# Interface mutations in a minibinder against an InsJ-like helix-turn-helix protein

The target was the insertion element IS150 protein InsJ-like helix-turn-helix domain-containing protein from Bacillota.

Target sequence: MTKYNFEFKKKVVLEYINENISIRSLAKKYDIKSHNNIEIWVAKYKKYGDDGLYRSRKNEEYPFEKKIYVVELYLTSELSYNDLALQEGINNPALICNWVNRFRVAGPDALRERRKGRKILMAKIT

Starting binder sequence: SPPVDIEEFERRVRRVLRNLREQYPSFRVRAVRIRRLAPQVLDVEVEYTTRRGTYVYKLIADFEREAKGRGLSFFLQLYMAIFEILAAQ

In silico complex, binder last:
């Protein structure tokens, strides 16, 4: 997946807000393959300001209660993973797909936050 | 609070059941029976079939209790209860 830094996201968001350029036009201008990225950036910026645009860690962390809520919305509605990511401010729709699949296999406990760390890291330290 | 909208509630129940059928093609819904016990409390019964026979799942949907944030919602409980039966077959 293409990664975008804070400065780039802010540039794109401010162009959208200040210049009346459509999200699809901005995606084309900057060769952003999914316009959903820009929609998410705009929503986060409007809600949190600059803090909403700082790049998350590779492993996005959401509270257990949020993940469960999103899984329930998916199972009880006709929203796609993309629609749901936009609506709920989830950075990557693939996270929702992953949460739904984990829930189906192992139930709600599969979504709980655990500091399982990779065993590789633990072995290297020991 | 206004009474639970039974038509919308049933629509959401049937979407959960459709998600189960997409995952387990042998799963078939025979009936969904919903009876109001109180404005926020519904008596729900789902009759379904699998390769092994016919089952009836019964659960009280109590949205006043759910609003207090205890445990899984009715919809997730419904999903998990039937999923556990299907996955064990």
């Amino acid at each position: 997946m293409t990664k975008y830094n804070f400065e780039f996201k802010k540039k794109v968001v401010l162009e959208y807000i200040n210049e009346n350029i459509s999200i699809r036009s901005l995606a084309k201008k900057y060769d952003i393959k999914s316009h959903n990225n820009i929609e998410i950036w705009v929503a986060k910026y409007k809600k949190y300001g600059d803090d909403g645009l700082y790049r998350s860690r590779k492993n996005e962390e959401y509270p257990f209660e949020k993940k469960i809520y999103v899984v329930e919305l998916y199972l009880t509605s006709e929203l796609s993973y993309n629609d749901l990511a936009l609506q709920e401010g989830i950075n990557n729709p693939a996270l929702i797909c992953n949460w739904v699949n984990r829930f189906r296999v192992a139930g709600p406990d599969a979504l709980r936050e655990r500091r399982k760390g990779r065993k590789i890291l633990m072995a290297k330290i020991t | 609070s206004p009474p639970v909208d039974i038509e919308e509630f049933e629509r959401r129940v049937r979407r959960v059941l459709r998600n189960l059928r997409e995952q387990y093609p042998s799963f078939r819904v025979r009936a969904v029976r919903i009876r109001r016990l109180a404005p926020q409390v519904l008596d729900v019964e789902v009759e379904y079939t699998t390769r092994r026979g016919t089952y009836v799942y019964k659960l009280i949907a109590d949205f006043e209790r759910e609003a207090k944030g205890r445990g899984l919602s009715f919809f997730l409980q419904l999903y998990m209860a039937i999923f556990e039966i299907l996955a064990a077959q």

All structures were computed rather than measured, as were all effects, which came from comparing the predicted interfaces.

## Helix 1 and target residues 72–78

Predicted affinity after the binder mutations Arg12Gly/Asn19Asp stood below that of the starting design, the first template (the best design so far). In helix 1, Arg12 had formed a salt bridge with target Glu72 and a hydrogen bond to target Thr76. Asn19 had hydrogen-bonded to target Arg104 and the backbone of target Leu75. The mutant could not be placed reliably, so neither mutation could be singled out.

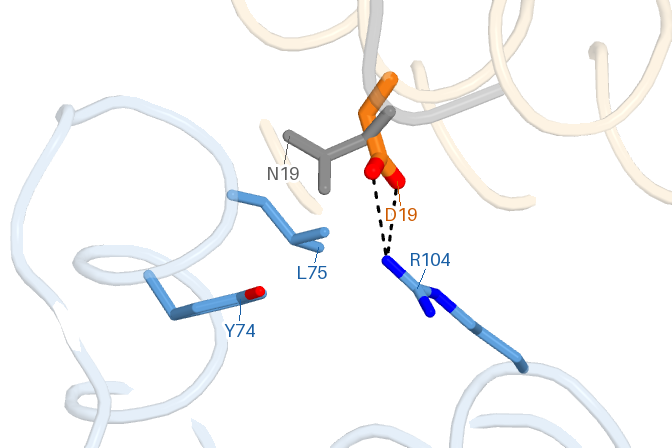
Asn19Asp beside target Tyr74, Leu75 and Arg104, with the old side chain in gray, the new one in orange and target residues in blue. Dashes in these pictures mark polar contacts in a single prediction; only those that persist from model to model count as bonds in the text.

Compared with the template, Arg15His/Val16Pro was predicted to bind more weakly. Arg15 had lain along target Thr76, Ser77 and Glu78, pairing with the charge of the last, while Val16 had shared a main-chain hydrogen bond with target Leu75. No dependable binding mode emerged. Proline lacks an amide hydrogen and may have distorted helix 1, although its effect was not isolated.

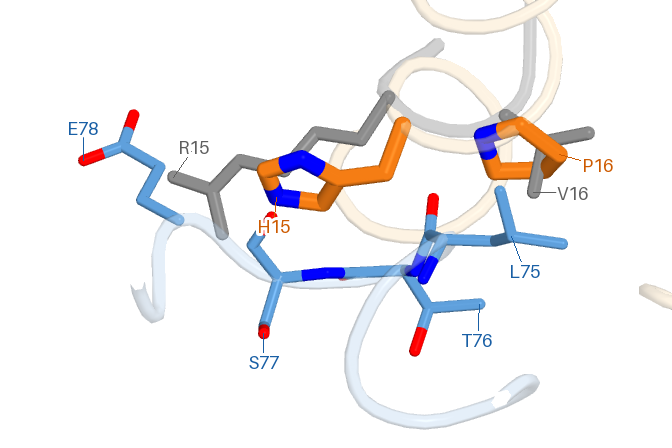
Arg15His/Val16Pro laid onto the template's pose, with target Leu75, Thr76, Ser77 and Glu78.

The model indicated that Arg12Tyr/Arg15His weakened the interface. The pair replaced the arginines that had bridged to target Glu72 and Glu78 with largely uncharged rings. Poorer charge complementarity was one possible cause, but the mutant's placement was too uncertain to show it.

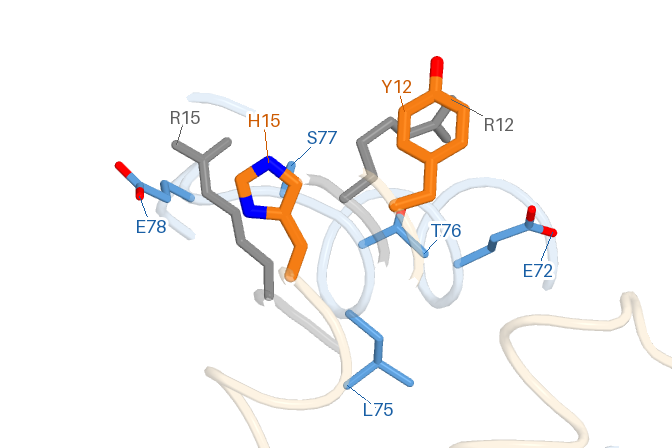
Arg12Tyr/Arg15His with target Glu72 and Leu75 through Glu78.

Arg15Ser/Asn19His greatly strengthened the predicted interaction and became the template. Ser15 gave up the salt bridge to target Glu78 but hydrogen-bonded to the backbone of target Leu75 and Ser77. His19 kept the asparagine's bond to the target Leu75 backbone, lost that to target Arg104 and extended its packing to target Tyr74. Binder Val16 also came to rest against target Leu75, and binder Arg18 bonded to the target Ser77 backbone. Together, the mutations apparently seated helix 1 more snugly against the target's main chain.

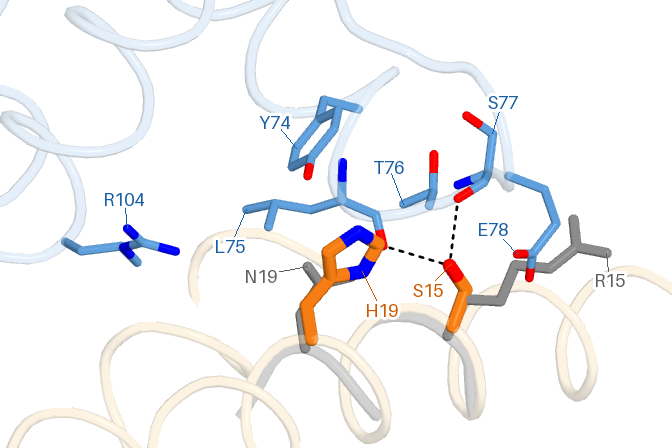
Arg15Ser/Asn19His with target Tyr74 through Glu78 and Arg104.

## The face formed by helices 1 and 3

Arg12Ala/Leu76Asn was predicted to be a severely impaired binder. In the new template, Arg12 merely leaned on target Thr76, whereas Leu76 in helix 3 lay against target Glu72 and Phe103. The mutant had no well-defined position on the target. Setting a polar amide against the target's aromatic ring may have been costly, though the alanine could also have contributed.

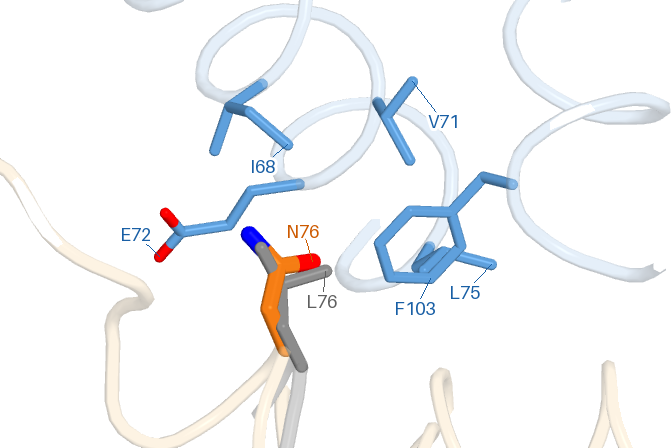
Leu76Asn with target Ile68, Val71, Glu72, Leu75 and Phe103.

The modelled interface after Arg12Asn/Phe75Gln was plausibly far less stable. Both original residues had touched target Thr76, and Phe75, in helix 3, had also covered target Glu72. Two polar amides would offer less surface for this packing, but no trustworthy arrangement of the mutant was available to check that explanation.

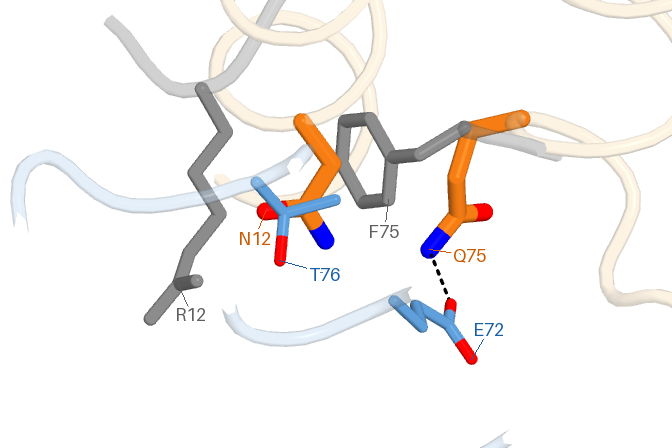
Arg12Asn/Phe75Gln with target Glu72 and Thr76.

Predicted affinity after Ser15Arg/Phe83Arg stood about level with that of the template, which was kept. Arg15 recovered the salt bridge to target Glu78, while the hydrogen bonds from binder Ser15 and His19 to the target backbone disappeared. In helix 3, Arg83 exchanged packing against target Arg104 for a bond to that residue's backbone. These gains and losses may have cancelled.

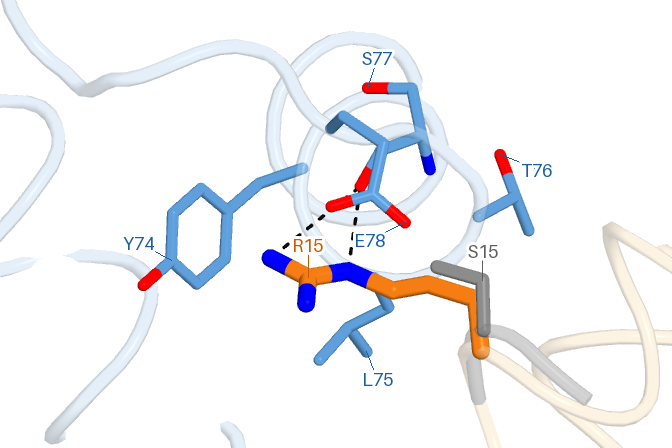
Ser15Arg with target Tyr74 through Glu78.

Relative to the template, Arg18Pro/Gln23Lys was expected to bind much more weakly. Arg18 had engaged the target's Ser77 backbone and Glu78 carboxylate, and Gln23 had hydrogen-bonded to and rested on target Arg104. The mutant could not be positioned with confidence. A proline within helix 1 and a positive charge beside the target arginine were both possible causes.

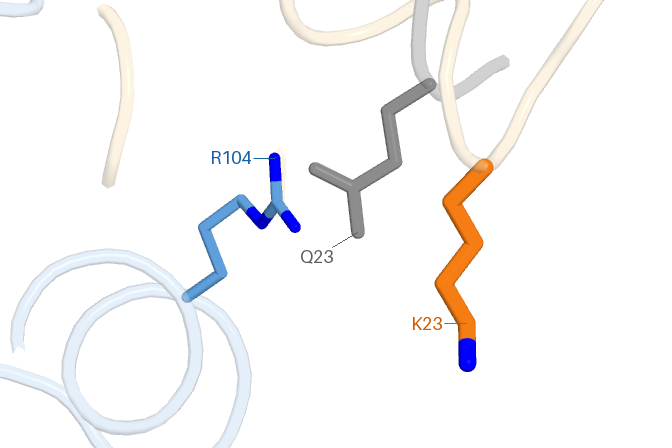
Gln23Lys beside target Arg104, with the mutant laid onto the template's pose.

According to the model, Met80Phe weakened the interface. Met80, in helix 3, had reached both Phe103 and Gly107 of the target, but the phenylalanine retained only the glycine contact. The flexible methionine probably followed this surface in a way that a rigid ring could not.

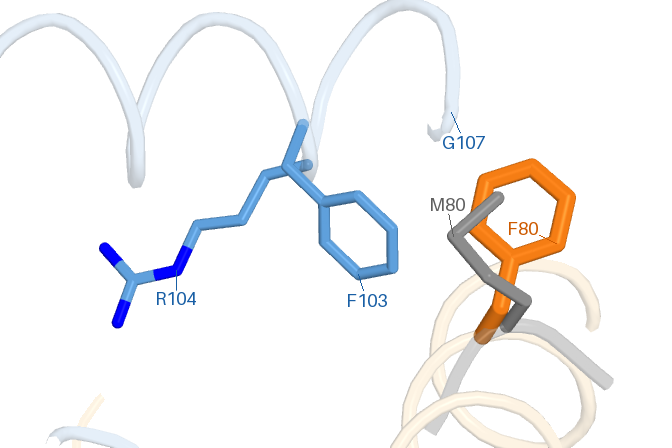
Met80Phe with target Phe103, Arg104 and Gly107.

Val16Ser/Phe75Thr sharply weakened the computed interaction. Val16 had nestled against target Leu75 and Thr76, and Phe75 against target Glu72 and Thr76. Small hydroxyl side chains presumably stripped nonpolar cover from both helices around the target threonine, although the mutant's own contacts remained unresolved.

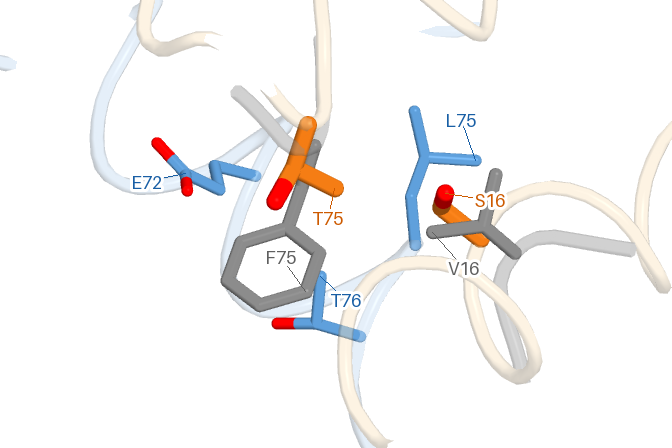
Val16Ser/Phe75Thr with target Glu72, Leu75 and Thr76.

Arg12Tyr/Phe83Ile was predicted to be a roughly equivalent binder and was not carried forward. Tyr12 preserved the packing against target Thr76, and Ile83 that against target Arg104. This suggested that the template needed neither a charge at binder position 12 nor a ring at 83, though opposing effects could not be excluded.

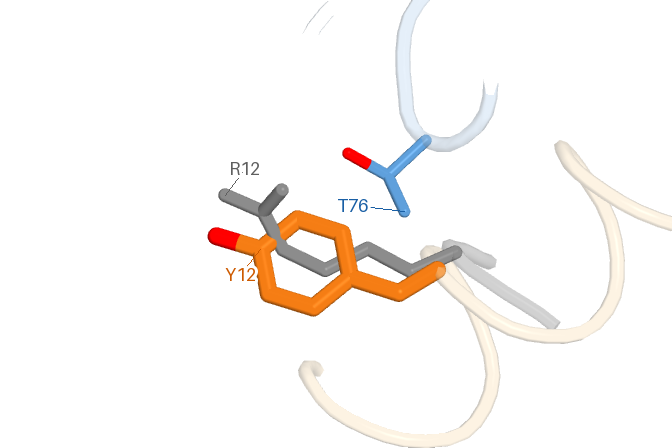
Arg12Tyr beside target Thr76.

With Ser15Arg alone, the modelled interface was plausibly less stable. Arginine spread over target Thr76, Ser77 and Glu78 without making the serine's hydrogen bonds, and binder Arg18 and His19 also lost their bonds to the target backbone. The long side chain seemed to disturb the seating of its neighbours. By inference, Arg83 may have offset this cost in Ser15Arg/Phe83Arg, where Arg15 also formed a salt bridge.

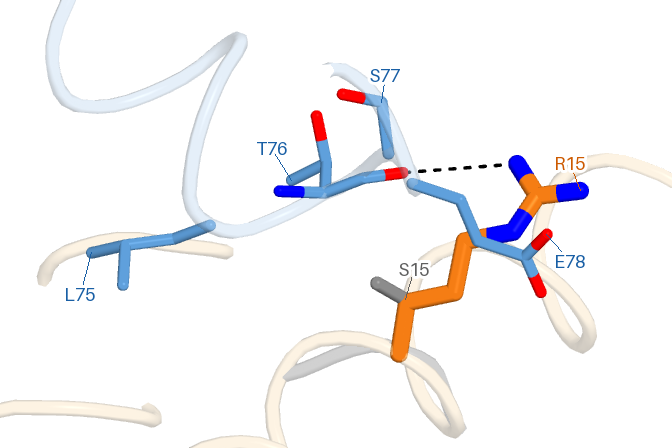
Ser15Arg with target Leu75 through Glu78, the template laid onto the mutant's pose.

## The loop at binder position 72 and helix 3

Predicted affinity after Leu72Phe/Tyr79Arg fell far below that of the template. The loop residue Leu72 had touched target Pro108, while Tyr79 in helix 3 had spanned target Leu75, Phe103 and Arg104. No reliable complex was obtained. Arginine would have removed a broad aromatic contact and brought like charges together, but the loop mutation may have shared responsibility.

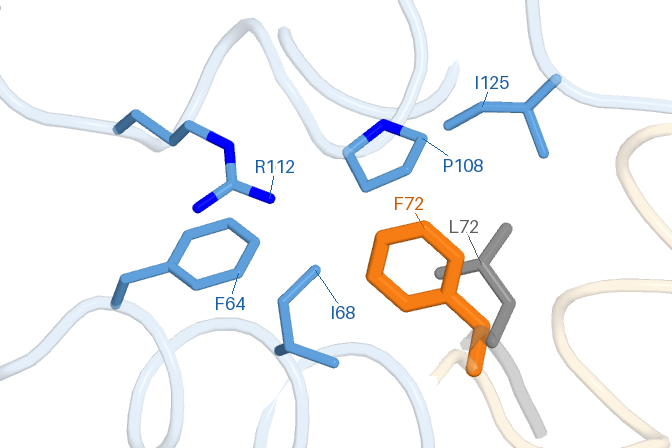
Leu72Phe with target Phe64, Ile68, Pro108, Arg112 and Ile125.

Set against the template, Leu72Pro was predicted to bind far more weakly. The proline made no persistent contact with the target, so the packing against target Pro108 was lost. The size of the effect suggested that proline might also have constrained the binder loop unfavorably.

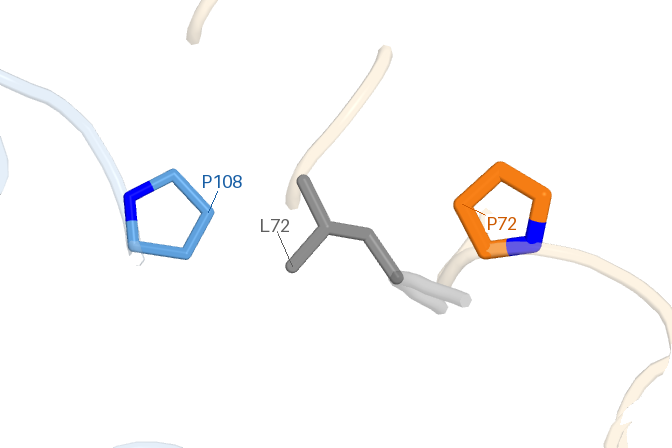
Leu72Pro beside target Pro108.

In the model, Leu76Phe/Met80Glu greatly weakened the interface. Phe76 kept the leucine's contacts with target Glu72 and Phe103 and added target Ile68, Val71 and Leu75. Glu80 stayed against target Phe103 but no longer reached target Gly107. A carboxylate on a nonpolar surface, or crowding by the larger ring, may have outweighed the broader packing.

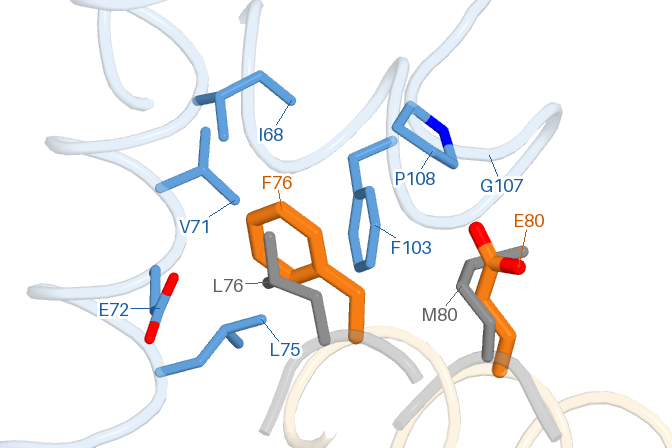
Leu76Phe/Met80Glu with target Ile68, Val71, Glu72, Leu75, Phe103, Gly107 and Pro108.

Phe83Leu strengthened the predicted interaction and was added to the template. Both side chains lay against target Arg104, so the contacts did not explain the gain. Leucine's shape may simply have suited the site, since isoleucine, of the same size, had brought no net benefit alongside Arg12Tyr.

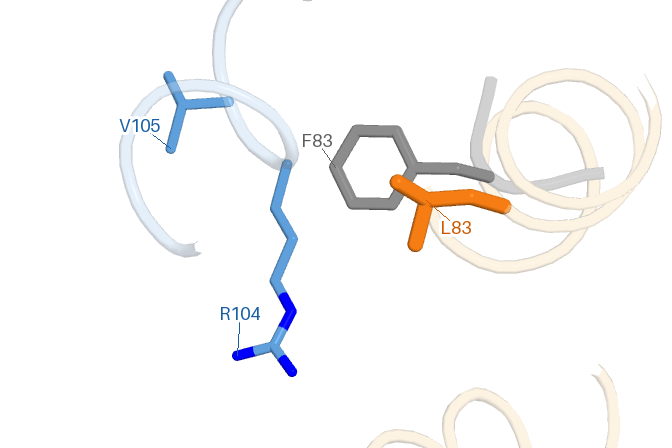
Phe83Leu with target Arg104 and Val105.

## Helix 1 between target Ser77 and Arg104

On the template carrying Leu83, Ser15Arg was again predicted to give an impaired binder. Arg15 bonded to the backbone of target Thr76, and binder Arg12 regained its salt bridge with target Glu72. However, the bonds from binder Ser15, Arg18 and His19 to the target backbone at Leu75 and Ser77 were lost, once more suggesting that bulk here disturbed the local fit.

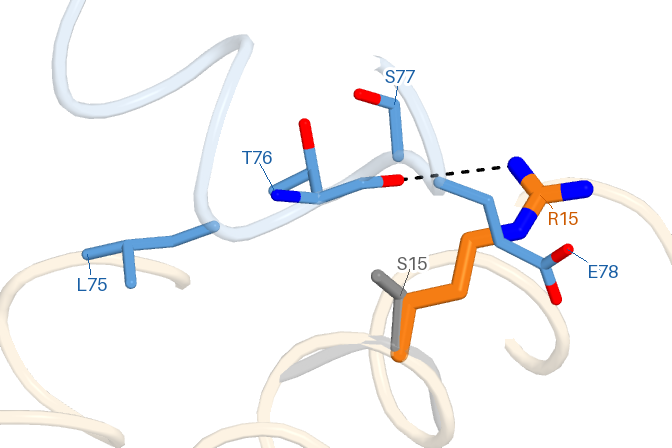
Ser15Arg with target Leu75, Thr76, Ser77 and Glu78.

The modelled interface after Arg18His was plausibly about as stable as before, and the template was retained. Arg18 had engaged target Ser77 and Glu78, whereas His18 found no lasting partner. Binder Ser15 lost its bonds to the target backbone, and binder His19 shifted its bond from the backbone of target Leu75 to that of Ser77. The contacts did not explain why this cost so little, but they implied that no one of these polar links was essential.

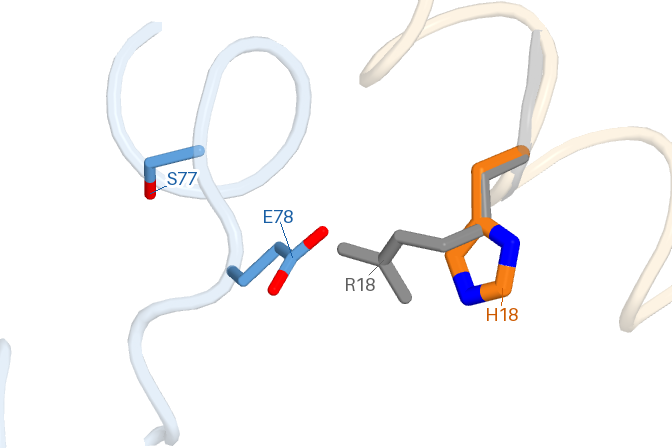
Arg18His with target Ser77 and Glu78.

Predicted affinity after Arg21Lys/Gln23Tyr stood above that of the template, and both mutations were kept. Neither residue at binder position 21 consistently touched the target, while Tyr23, like the glutamine, lay against target Arg104. An aromatic ring can interact favorably with an arginine's charged group, which offered a possible explanation, but neither mutation was tested alone.

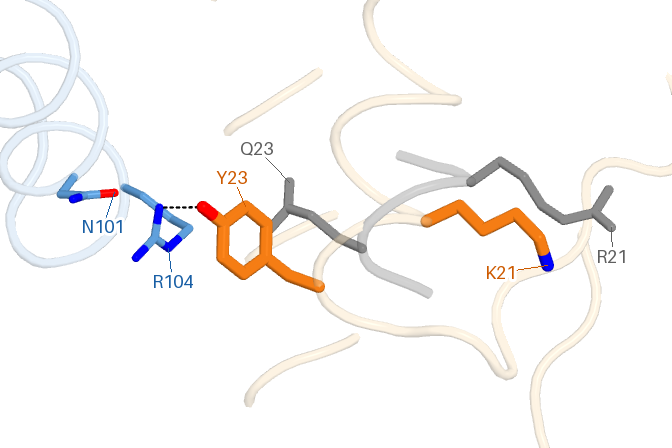
Arg21Lys/Gln23Tyr with target Asn101 and Arg104.

## The whole interface

The best design carried Arg15Ser/Asn19His/Arg21Lys/Gln23Tyr/Phe83Leu. It was predicted to bind far better than the starting design, and its interface was modelled with confidence.

Final binder sequence: SPPVDIEEFERRVRSVLRHLKEYYPSFRVRAVRIRRLAPQVLDVEVEYTTRRGTYVYKLIADFEREAKGRGLSFFLQLYMAILEILAAQ

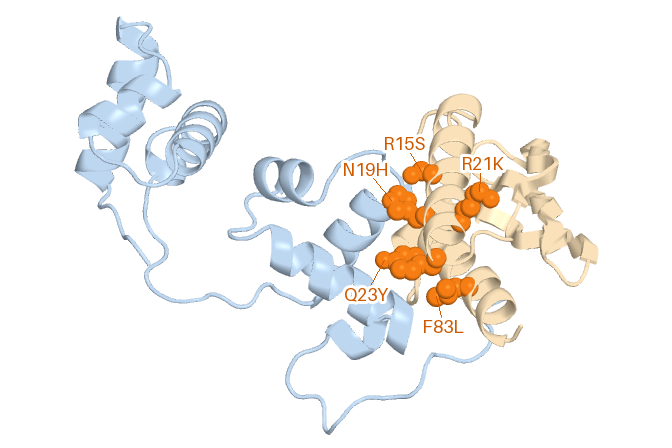
The final complex, with the target in pale blue, the binder in pale orange and the side chains that differ from the start as orange spheres.

Along binder helix 1, the predictions favored a close fit to target Tyr74 through Ser77, provided by a small Ser15, a nonpolar Val16 and a His19 able both to pack and to hydrogen-bond. Only serine's advantage over arginine was isolated. It may have reflected size, since the serine's hydrogen bonds were absent from the final model. Salt bridges from binder positions 12, 15 and 18 appeared dispensable once Ser15 and His19 were present.

Around target Phe103 and Arg104, the predictions favored uncharged side chains of suitable shape. Binder Leu76, the flexible Met80 and the aromatic Tyr79 met the target phenylalanine, while binder Tyr23, Tyr79 and Leu83 met the target arginine. Binder Leu72 and Phe75 supplied nonpolar cover for target Pro108 and Thr76, respectively, and the untested binder Ser73 hydrogen-bonded to target Glu72.

The predictions disfavored arginine at binder position 15, proline at 72 and phenylalanine at 80 as single mutations. With less certainty, because the evidence came from paired mutations, they also argued against proline within helix 1 and against polar or charged replacements at binder positions 16, 75, 76, 79 and 80.